Target, a pectinesterase inhibitor domain-containing protein from Lamiales (possibly one domain of it): MAYSNATDTRDYIASKIKSGGGKPETLRGLKKCLGYYEEAVRILAEMLGNLDSETFSGLDKLSVEAEGYPRACEKRFGGRSPITTRNDNLIKLANICYVVALLYEYH
Starting binder, a nanobody, with each chain numbered sequentially from its first residue: QVQLQESGGGLVQAGGSLRLSCAASGRTSSIFSMGWYRQAPGKERELVATITSRGKTKYADSVRGRFTIARDNAKNTVYLQMNSLNPEDTAVYYCNALEIDEELLEYYFYWGQGTQVTVSS

Structures and effects alike were computed: each gain or loss below is a model's judgement of a predicted interface, not a laboratory measurement.

## Leu104His + Tyr107Arg

The first template was the starting nanobody. Both replacements fell in its third binding loop, CDR3. Leu104 made only slight contact with the target's Lys92, while Tyr107 lay against Val99, a nonpolar residue on a target helix. The mutant introduced an imidazole at the first position and a positive charge at the second.

The model predicted a loss of affinity, so the template was kept. The mutant's interface could not be placed reliably, which leaves no new contacts to read. One plausible reason is that charged Arg107 suits the nonpolar surface around Val99 poorly, but this pair alone cannot separate the two replacements.

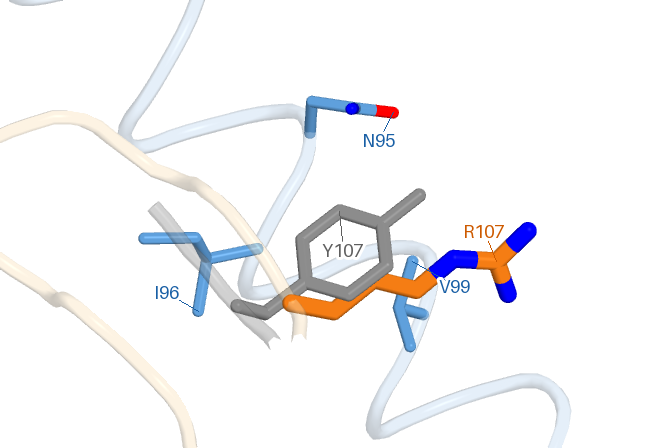
Close-up of Tyr107Arg laid onto the template's pose, with the old side chain in gray, the new one in orange and target residues Asn95, Ile96 and Val99 in blue. These views use one predicted model apiece and draw its polar contacts as dashes; the text counts only contacts that most of the models share.

## Thr52Ser

Thr52 sits in CDR2, where it rested against the target's Tyr104, near the end of a helix. Serine keeps the hydroxyl group but lacks threonine's methyl group.

This small trim was predicted to be damaging, and the template did not change. The model gave no dependable position for Ser52, so its contacts are unknown. The missing methyl group probably matters, since it leaves less nonpolar surface to set against the ring of Tyr104.

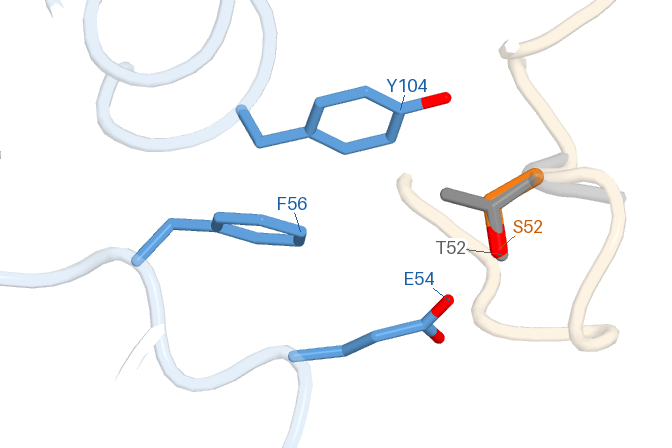
Close-up of Thr52Ser laid onto the template's pose, near target residues Glu54, Phe56 and Tyr104.

## Ile51Thr + Phe109Tyr

Ile51, in CDR2, only grazed the target's Tyr104. Phe109, in CDR3, lay against the target's Val99. Both replacements added a hydroxyl group, and the second kept the aromatic ring.

Computed binding stayed about level, and the template was retained. Thr51 still grazed Tyr104, while Tyr109 now made only light contact with Val99. The weaker contact at 109 did not translate into a predicted loss, and the contacts do not show why.

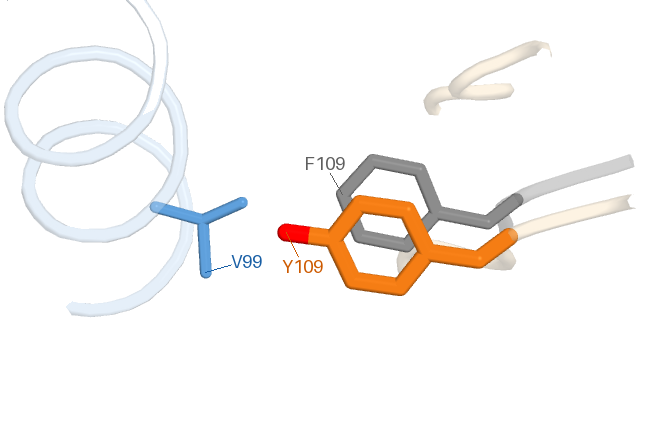
Close-up of Phe109Tyr beside target residue Val99.

## Tyr107Arg

Here the second replacement of the first mutant was made alone. In the template, Tyr107 still lay against the target's Val99, with Leu104 left in place.

By the model, this mutant was less likely to bind than the template, which was therefore kept. Again no trustworthy arrangement emerged for Arg107. The result shows that Tyr107Arg is enough by itself to bring a predicted loss. That fits the idea that a positive charge is poorly matched to a nonpolar patch, although what Leu104His contributed remains unknown.

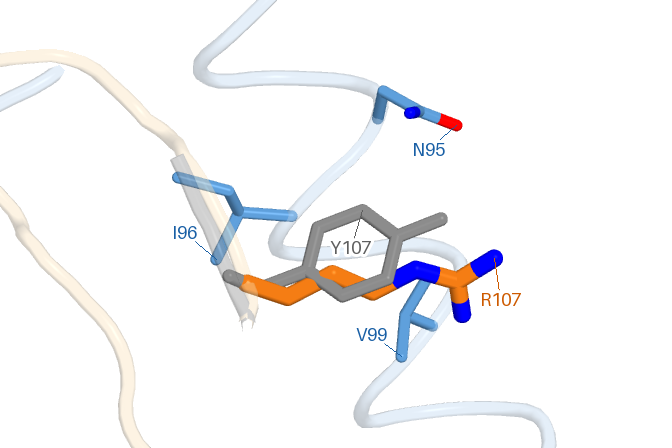
Close-up of Tyr107Arg as a single replacement, laid onto the template's pose near target residues Asn95, Ile96 and Val99.

## Ile100Phe

Ile100 lies early in CDR3 and rested on the target's Ile96, one nonpolar side chain against another. Phenylalanine is also nonpolar, but it is larger and carries a flat ring.

The replacement was expected to reduce affinity, and the template stood. Phe100 could not be positioned with confidence. Because the nonpolar character was preserved, size or shape is the likelier problem: the space beside Ile96 may not accept a ring.

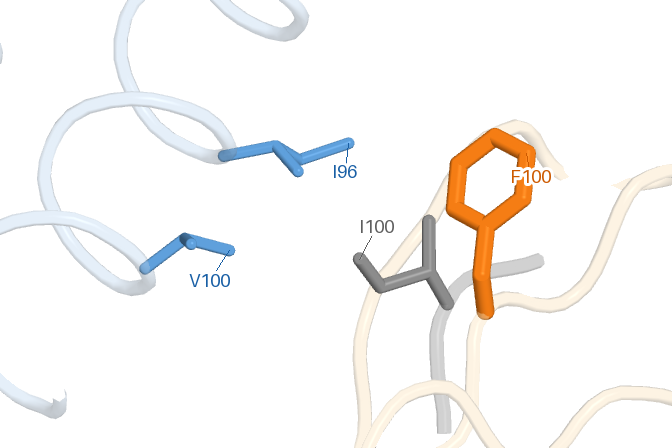
Close-up of Ile100Phe laid onto the template's pose, near target residues Ile96 and Val100.

## Lys56Gly + Tyr107Leu

Lys56, in CDR2, used its side chain to hydrogen-bond to the backbone of the target's Glu54, and it also lay against Glu54 and Phe56. Glycine removes that side chain altogether. At position 107, the tyrosine touching Val99 gave way to leucine, which is smaller but still nonpolar.

The pair was predicted to be tolerated, with no clear change, and the template was not replaced. Gly56 made only faint contact with Glu54, but the backbone of the binder's Arg54 gained a hydrogen bond to that same target residue. Leu107 lay against both Ile96 and Val99. Elsewhere, Phe32 came to rest on Tyr104, while Lys58 lost its packing there and Phe109 lost Val99. A nonpolar residue at 107 may suit this surface, but any separate effects of the two replacements could be masking each other.

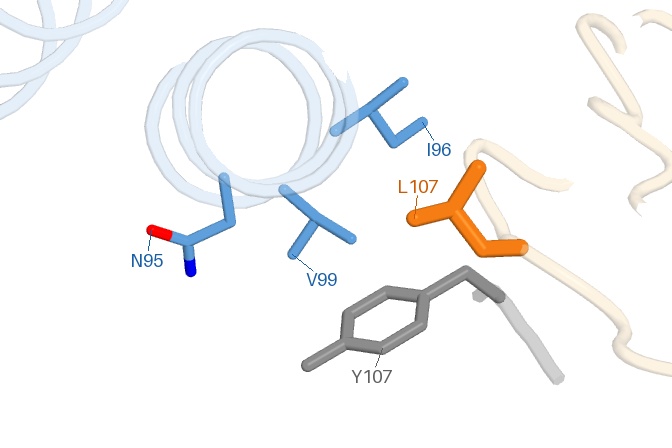
Close-up of Tyr107Leu near target residues Asn95, Ile96 and Val99.

## Tyr107Lys

Position 107 was changed again, this time alone and to lysine. The template's Tyr107 touched the target's Val99; lysine offers a long, flexible chain ending in a positive charge.

Computed binding went down, and the template remained in use. The model did not settle on a credible placement for Lys107. As with arginine, the charge is the probable difficulty beside nonpolar Val99.

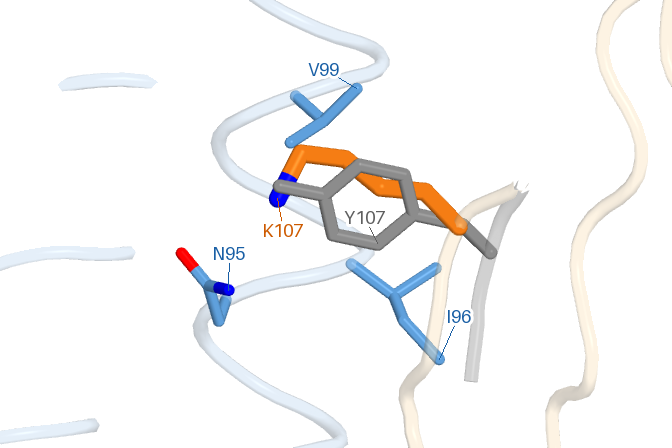
Close-up of Tyr107Lys laid onto the template's pose, near target residues Asn95, Ile96 and Val99.

## Phe32Leu

Phe32 is in CDR1, and its ring lay against the target's Val100 on a helix. Leucine is nonpolar too, but it is smaller and has no ring.

The model predicted a loss, leaving the template as it was. No new contacts can be described with confidence. Since both residues are nonpolar, the likely cost is the aromatic ring and the broad surface it provides.

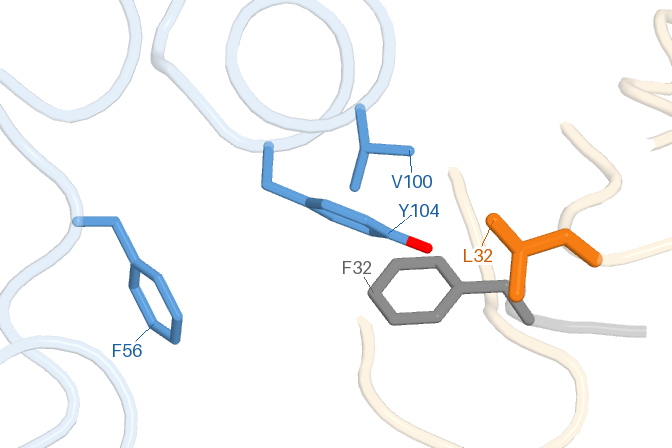
Close-up of Phe32Leu near target residues Phe56, Val100 and Tyr104.

## Glu106Ile

Glu106, in CDR3, formed a salt bridge with the target's Lys92, pairing a negative charge with a positive one. Isoleucine is nonpolar and carries no charge.

This replacement was predicted to be damaging, so the template carried on. The mutant's interface was too uncertain to interpret in detail. Still, isoleucine cannot form a salt bridge, and leaving Lys92 without its partner is a reasonable explanation.

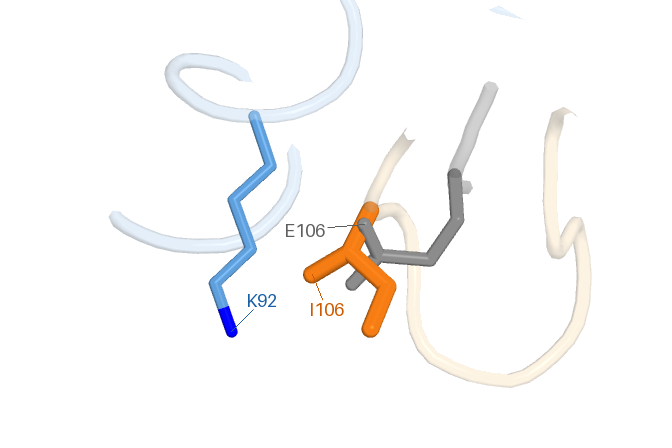
Close-up of Glu106Ile near target residue Lys92.

## Arg54Phe

Arg54, in CDR2, made only marginal contact with the target's Glu54. The two share a number but belong to different chains. Phenylalanine replaces the positive charge with an uncharged aromatic ring.

The mutant was less likely to bind, by the model, and the template held its place. Phe54 had no reliably predicted position. The arginine may have helped through its charge, since both Asp52 and Glu54 on this part of the target are acidic.

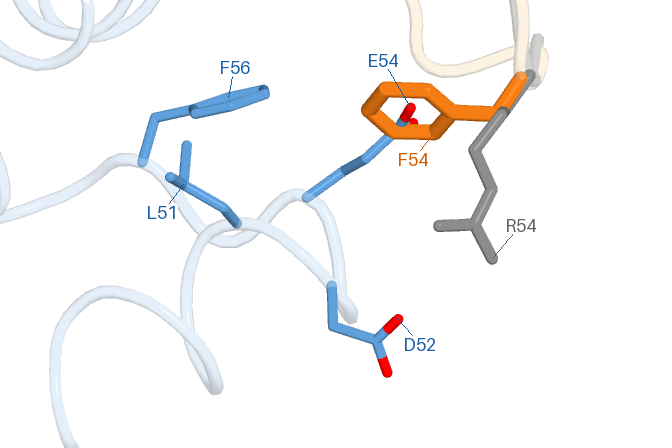
Close-up of Arg54Phe laid onto the template's pose, near target residues Leu51, Asp52, Glu54 and Phe56.

## Arg54Ile

The same arginine, with its slight contact to the target's Glu54, was next replaced by isoleucine. This side chain is also nonpolar, but it is smaller than phenylalanine and has no ring.

Affinity was again expected to fall, and the template was unchanged. The predicted interface was not firm enough to yield contacts. Two differently shaped nonpolar residues have now brought a loss here, which is consistent with a role for arginine's positive charge near the acidic residues.

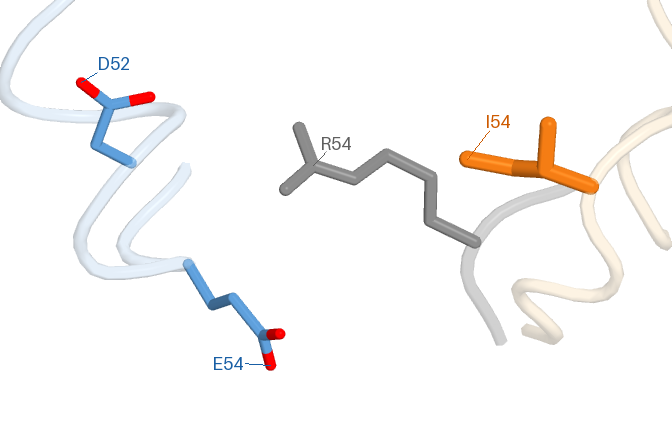
Close-up of Arg54Ile near target residues Asp52 and Glu54.

## Glu102Trp + Leu105Phe

Both positions are in CDR3. Glu102 lay against Met1, at the very start of the target chain. Leu105 rested on Asn89, Lys92 and Leu93 of a target helix. The mutant exchanged a charged residue for a large aromatic one at 102, and one nonpolar residue for another at 105.

A large gain was predicted, and this mutant became the new template. Trp102 now lay against Leu51, Leu93 and Ile96, while Phe105 touched the same three residues as the leucine before it. The new nonpolar contacts at 102 are a likely source of the gain, but the replacements were made together, so neither can be given the credit.

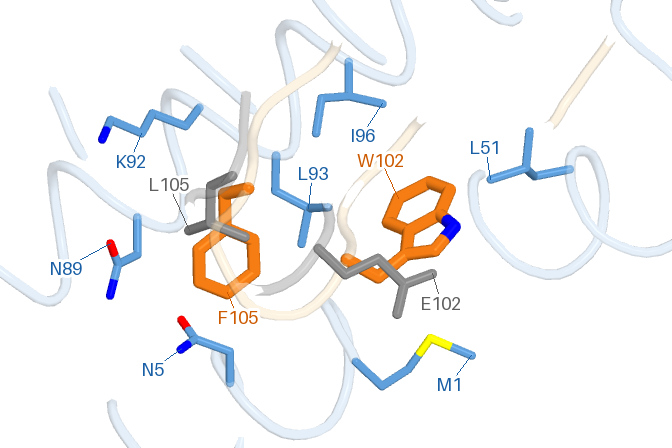
Close-up of Glu102Trp and Leu105Phe near target residues Met1, Asn5, Leu51, Asn89, Lys92, Leu93 and Ile96.

## Thr50Val

In the new template, Thr50 of CDR2 both hydrogen-bonded to the target's Tyr104 and lay against it. Valine has a similar size and shape but no hydroxyl group.

The model saw no real difference, and the template was kept. Val50 still rested on Tyr104, without the hydrogen bond. Lys56 gained a hydrogen bond to the backbone of Glu54, and Tyr107 reached Ile96. In exchange, Ser33 lost its packing on Tyr104, and Lys58 lost a hydrogen bond to the backbone of Leu103. The preserved packing and these mixed changes may roughly balance the missing bond.

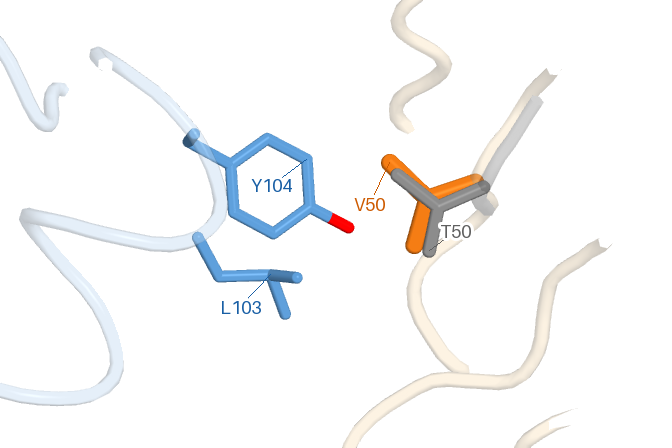
Close-up of Thr50Val near target residues Leu103 and Tyr104.

## Trp102Leu

Trp102, which had arrived with the current template, lay against the target's Leu51, Leu93 and Ile96. Leucine is nonpolar as well, but much smaller and without a ring.

Computed binding went up, and the leucine mutant was adopted as the template. Leu102 kept Leu51 and Ile96 but gave up Leu93. Glu103 now rested on Met1, Tyr107 touched Ile96, and Lys56 hydrogen-bonded to the backbone of Glu54 while losing its packing on that residue. The smaller side chain may simply fit better, with its nonpolar character intact.

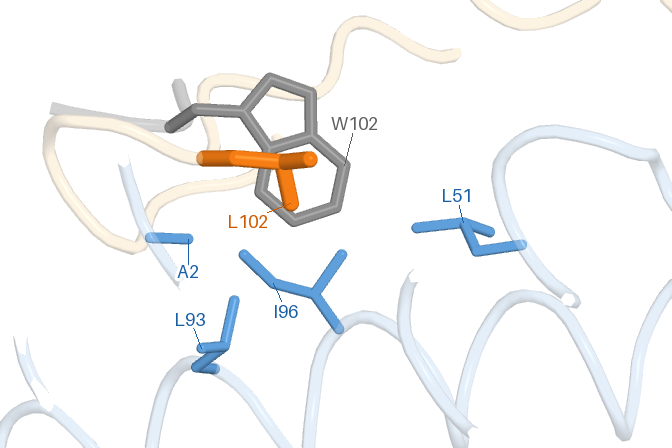
Close-up of Trp102Leu near target residues Ala2, Leu51, Leu93 and Ile96.

## Thr52Leu

By this stage Thr52 was making more of its position: it hydrogen-bonded to the target's Glu54 and lay against Glu54, Phe56 and Tyr104. Leucine adds nonpolar bulk but removes the hydroxyl group.

The model predicted a loss, and the template was retained. Leu52 still rested on all three target residues, but its hydrogen bond was gone. Ser53 formed one to Glu54 instead, Leu98 reached Tyr104 and Phe109 reached Leu103. Lys56 lost Phe56, Tyr107 lost Ile96, and the backbone of Thr57 lost its hydrogen bond to Tyr106. Leucine's inability to hydrogen-bond through its side chain is the plainest explanation.

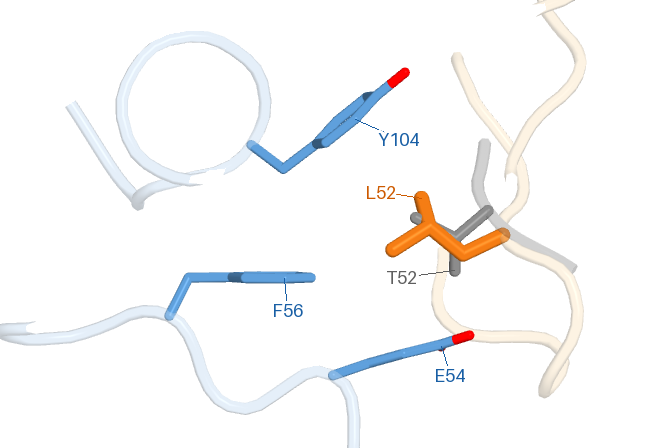
Close-up of Thr52Leu near target residues Glu54, Phe56 and Tyr104.

## Tyr107Lys, in the newer template

This replacement had been made before, but its surroundings had changed. Tyr107 now lay against two nonpolar target residues, Ile96 and Val99, rather than Val99 alone.

A large loss was predicted, and the template stayed put. Lys107 could not be located with any certainty. The charge again seems ill-suited to this patch, and the tyrosine it displaced had more contacts to lose than before.

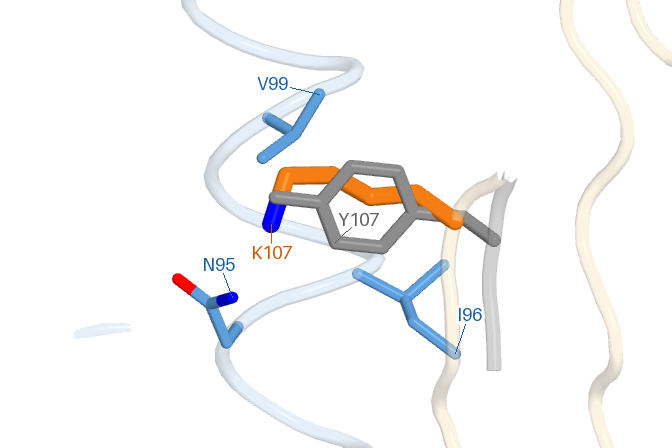
Close-up of Tyr107Lys laid onto the newer template's pose, near target residues Asn95, Ile96 and Val99.

## Ile51Val + Phe109Trp

Ile51 grazed the target's Tyr104, and Phe109 lay against Val99. The first replacement trimmed a nonpolar side chain slightly; the second enlarged an aromatic one.

Together they were predicted to be advantageous, and the mutant became the template. Trp109 touched both Val99 and Leu103. The backbones of Val51 and Thr52 each gained a hydrogen bond to Tyr104, and Thr50 came to rest on Leu103. The larger aromatic surface at 109 probably helped, though the pair was never separated.

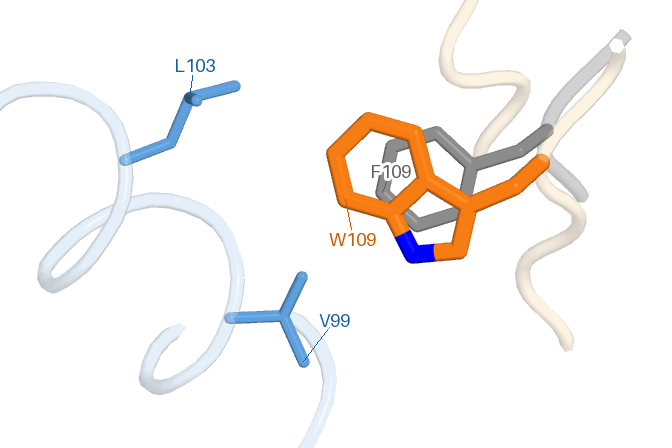
Close-up of Phe109Trp near target residues Val99 and Leu103.

## Phe32Leu, in the newer template

Phe32 now had a wider footprint than at the start, lying against the target's Leu51, Phe56 and Val100. The replacement once more swapped its ring for leucine's smaller side chain.

Affinity was expected to drop, so the template was not altered. Leu32 kept Val100 but lost Leu51 and Phe56. New hydrogen bonds to Glu54, from Ser53 and from the backbone of Arg54, did not make up the difference. The smaller side chain probably covers too little of this nonpolar surface.

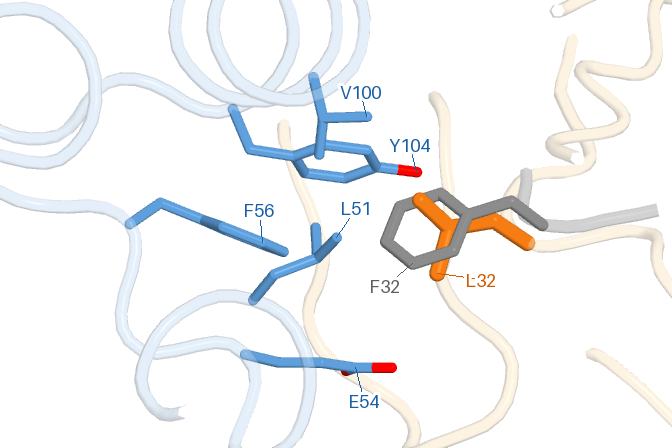
Close-up of Phe32Leu in the newer template, near target residues Leu51, Glu54, Phe56, Val100 and Tyr104.

## Thr52Tyr + Leu98Met

Thr52 hydrogen-bonded to the target's Glu54, lay against Glu54, Phe56 and Tyr104, and also bonded to Tyr104 through its backbone. Leu98, at the start of CDR3, lightly touched Val99, Val100 and Leu103. The mutant placed a large aromatic residue at 52 and a flexible nonpolar one at 98.

The predicted loss was large, and the template remained. Tyr52 kept its three packing partners but neither hydrogen bond. Met98 settled on Val100, Leu47 reached His107, and Ser53 formed hydrogen bonds to Glu54 through both side chain and backbone. Meanwhile Ser33 lost all its listed contact with Tyr104, and Thr50 lost Leu103. Tyrosine's bulk may have disturbed its neighbors, but the part played by Leu98Met is unknown.

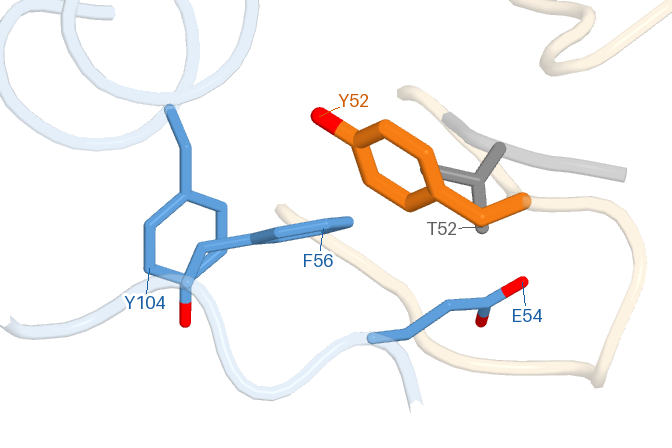
Close-up of Thr52Tyr near target residues Glu54, Phe56 and Tyr104.

## The best design

The best design overall was the mutant carrying Ile51Val + Phe109Trp on top of the earlier gains. It differs from the starting nanobody by Ile51Val, Glu102Leu, Leu105Phe and Phe109Trp, and is predicted to bind far better.

Final binder sequence: QVQLQESGGGLVQAGGSLRLSCAASGRTSSIFSMGWYRQAPGKERELVATVTSRGKTKYADSVRGRFTIARDNAKNTVYLQMNSLNPEDTAVYYCNALEIDLELFEYYWYWGQGTQVTVSS

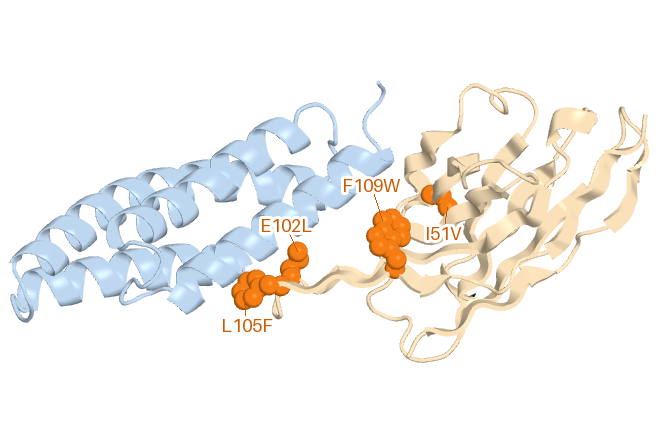
The whole final complex, with the target in pale blue, the binder in pale orange and the side chains that differ from the start shown as orange spheres.

## What this target wants from a binder

The predictions favor a nonpolar CDR3 surface against the target's helices. Position 102 suits a nonpolar side chain, with leucine favored over tryptophan beside Leu51 and Ile96. Position 107 should avoid lysine and arginine; tyrosine served well, and leucine was tolerated alongside Lys56Gly. Isoleucine is preferred to phenylalanine at 100. Phenylalanine at 105 and tryptophan at 109 belong to the best design, but each arrived with a partner, so their own contributions are uncertain.

In CDR1, position 32 calls for phenylalanine; leucine brought a predicted loss in two different templates. In CDR2, threonine is the choice at 52, being small, able to hydrogen-bond and partly nonpolar. Serine and leucine each fell short there, as did tyrosine when paired with Leu98Met. Position 50 is more forgiving, since valine matched threonine.

Charge is best placed where the target can answer it. Arginine at 54 is favored near acidic Asp52 and Glu54, and nonpolar replacements there are best avoided. Glutamate at 106 is worth keeping, since isoleucine cost predicted affinity, although its salt bridge to Lys92 is not among the final design's listed contacts.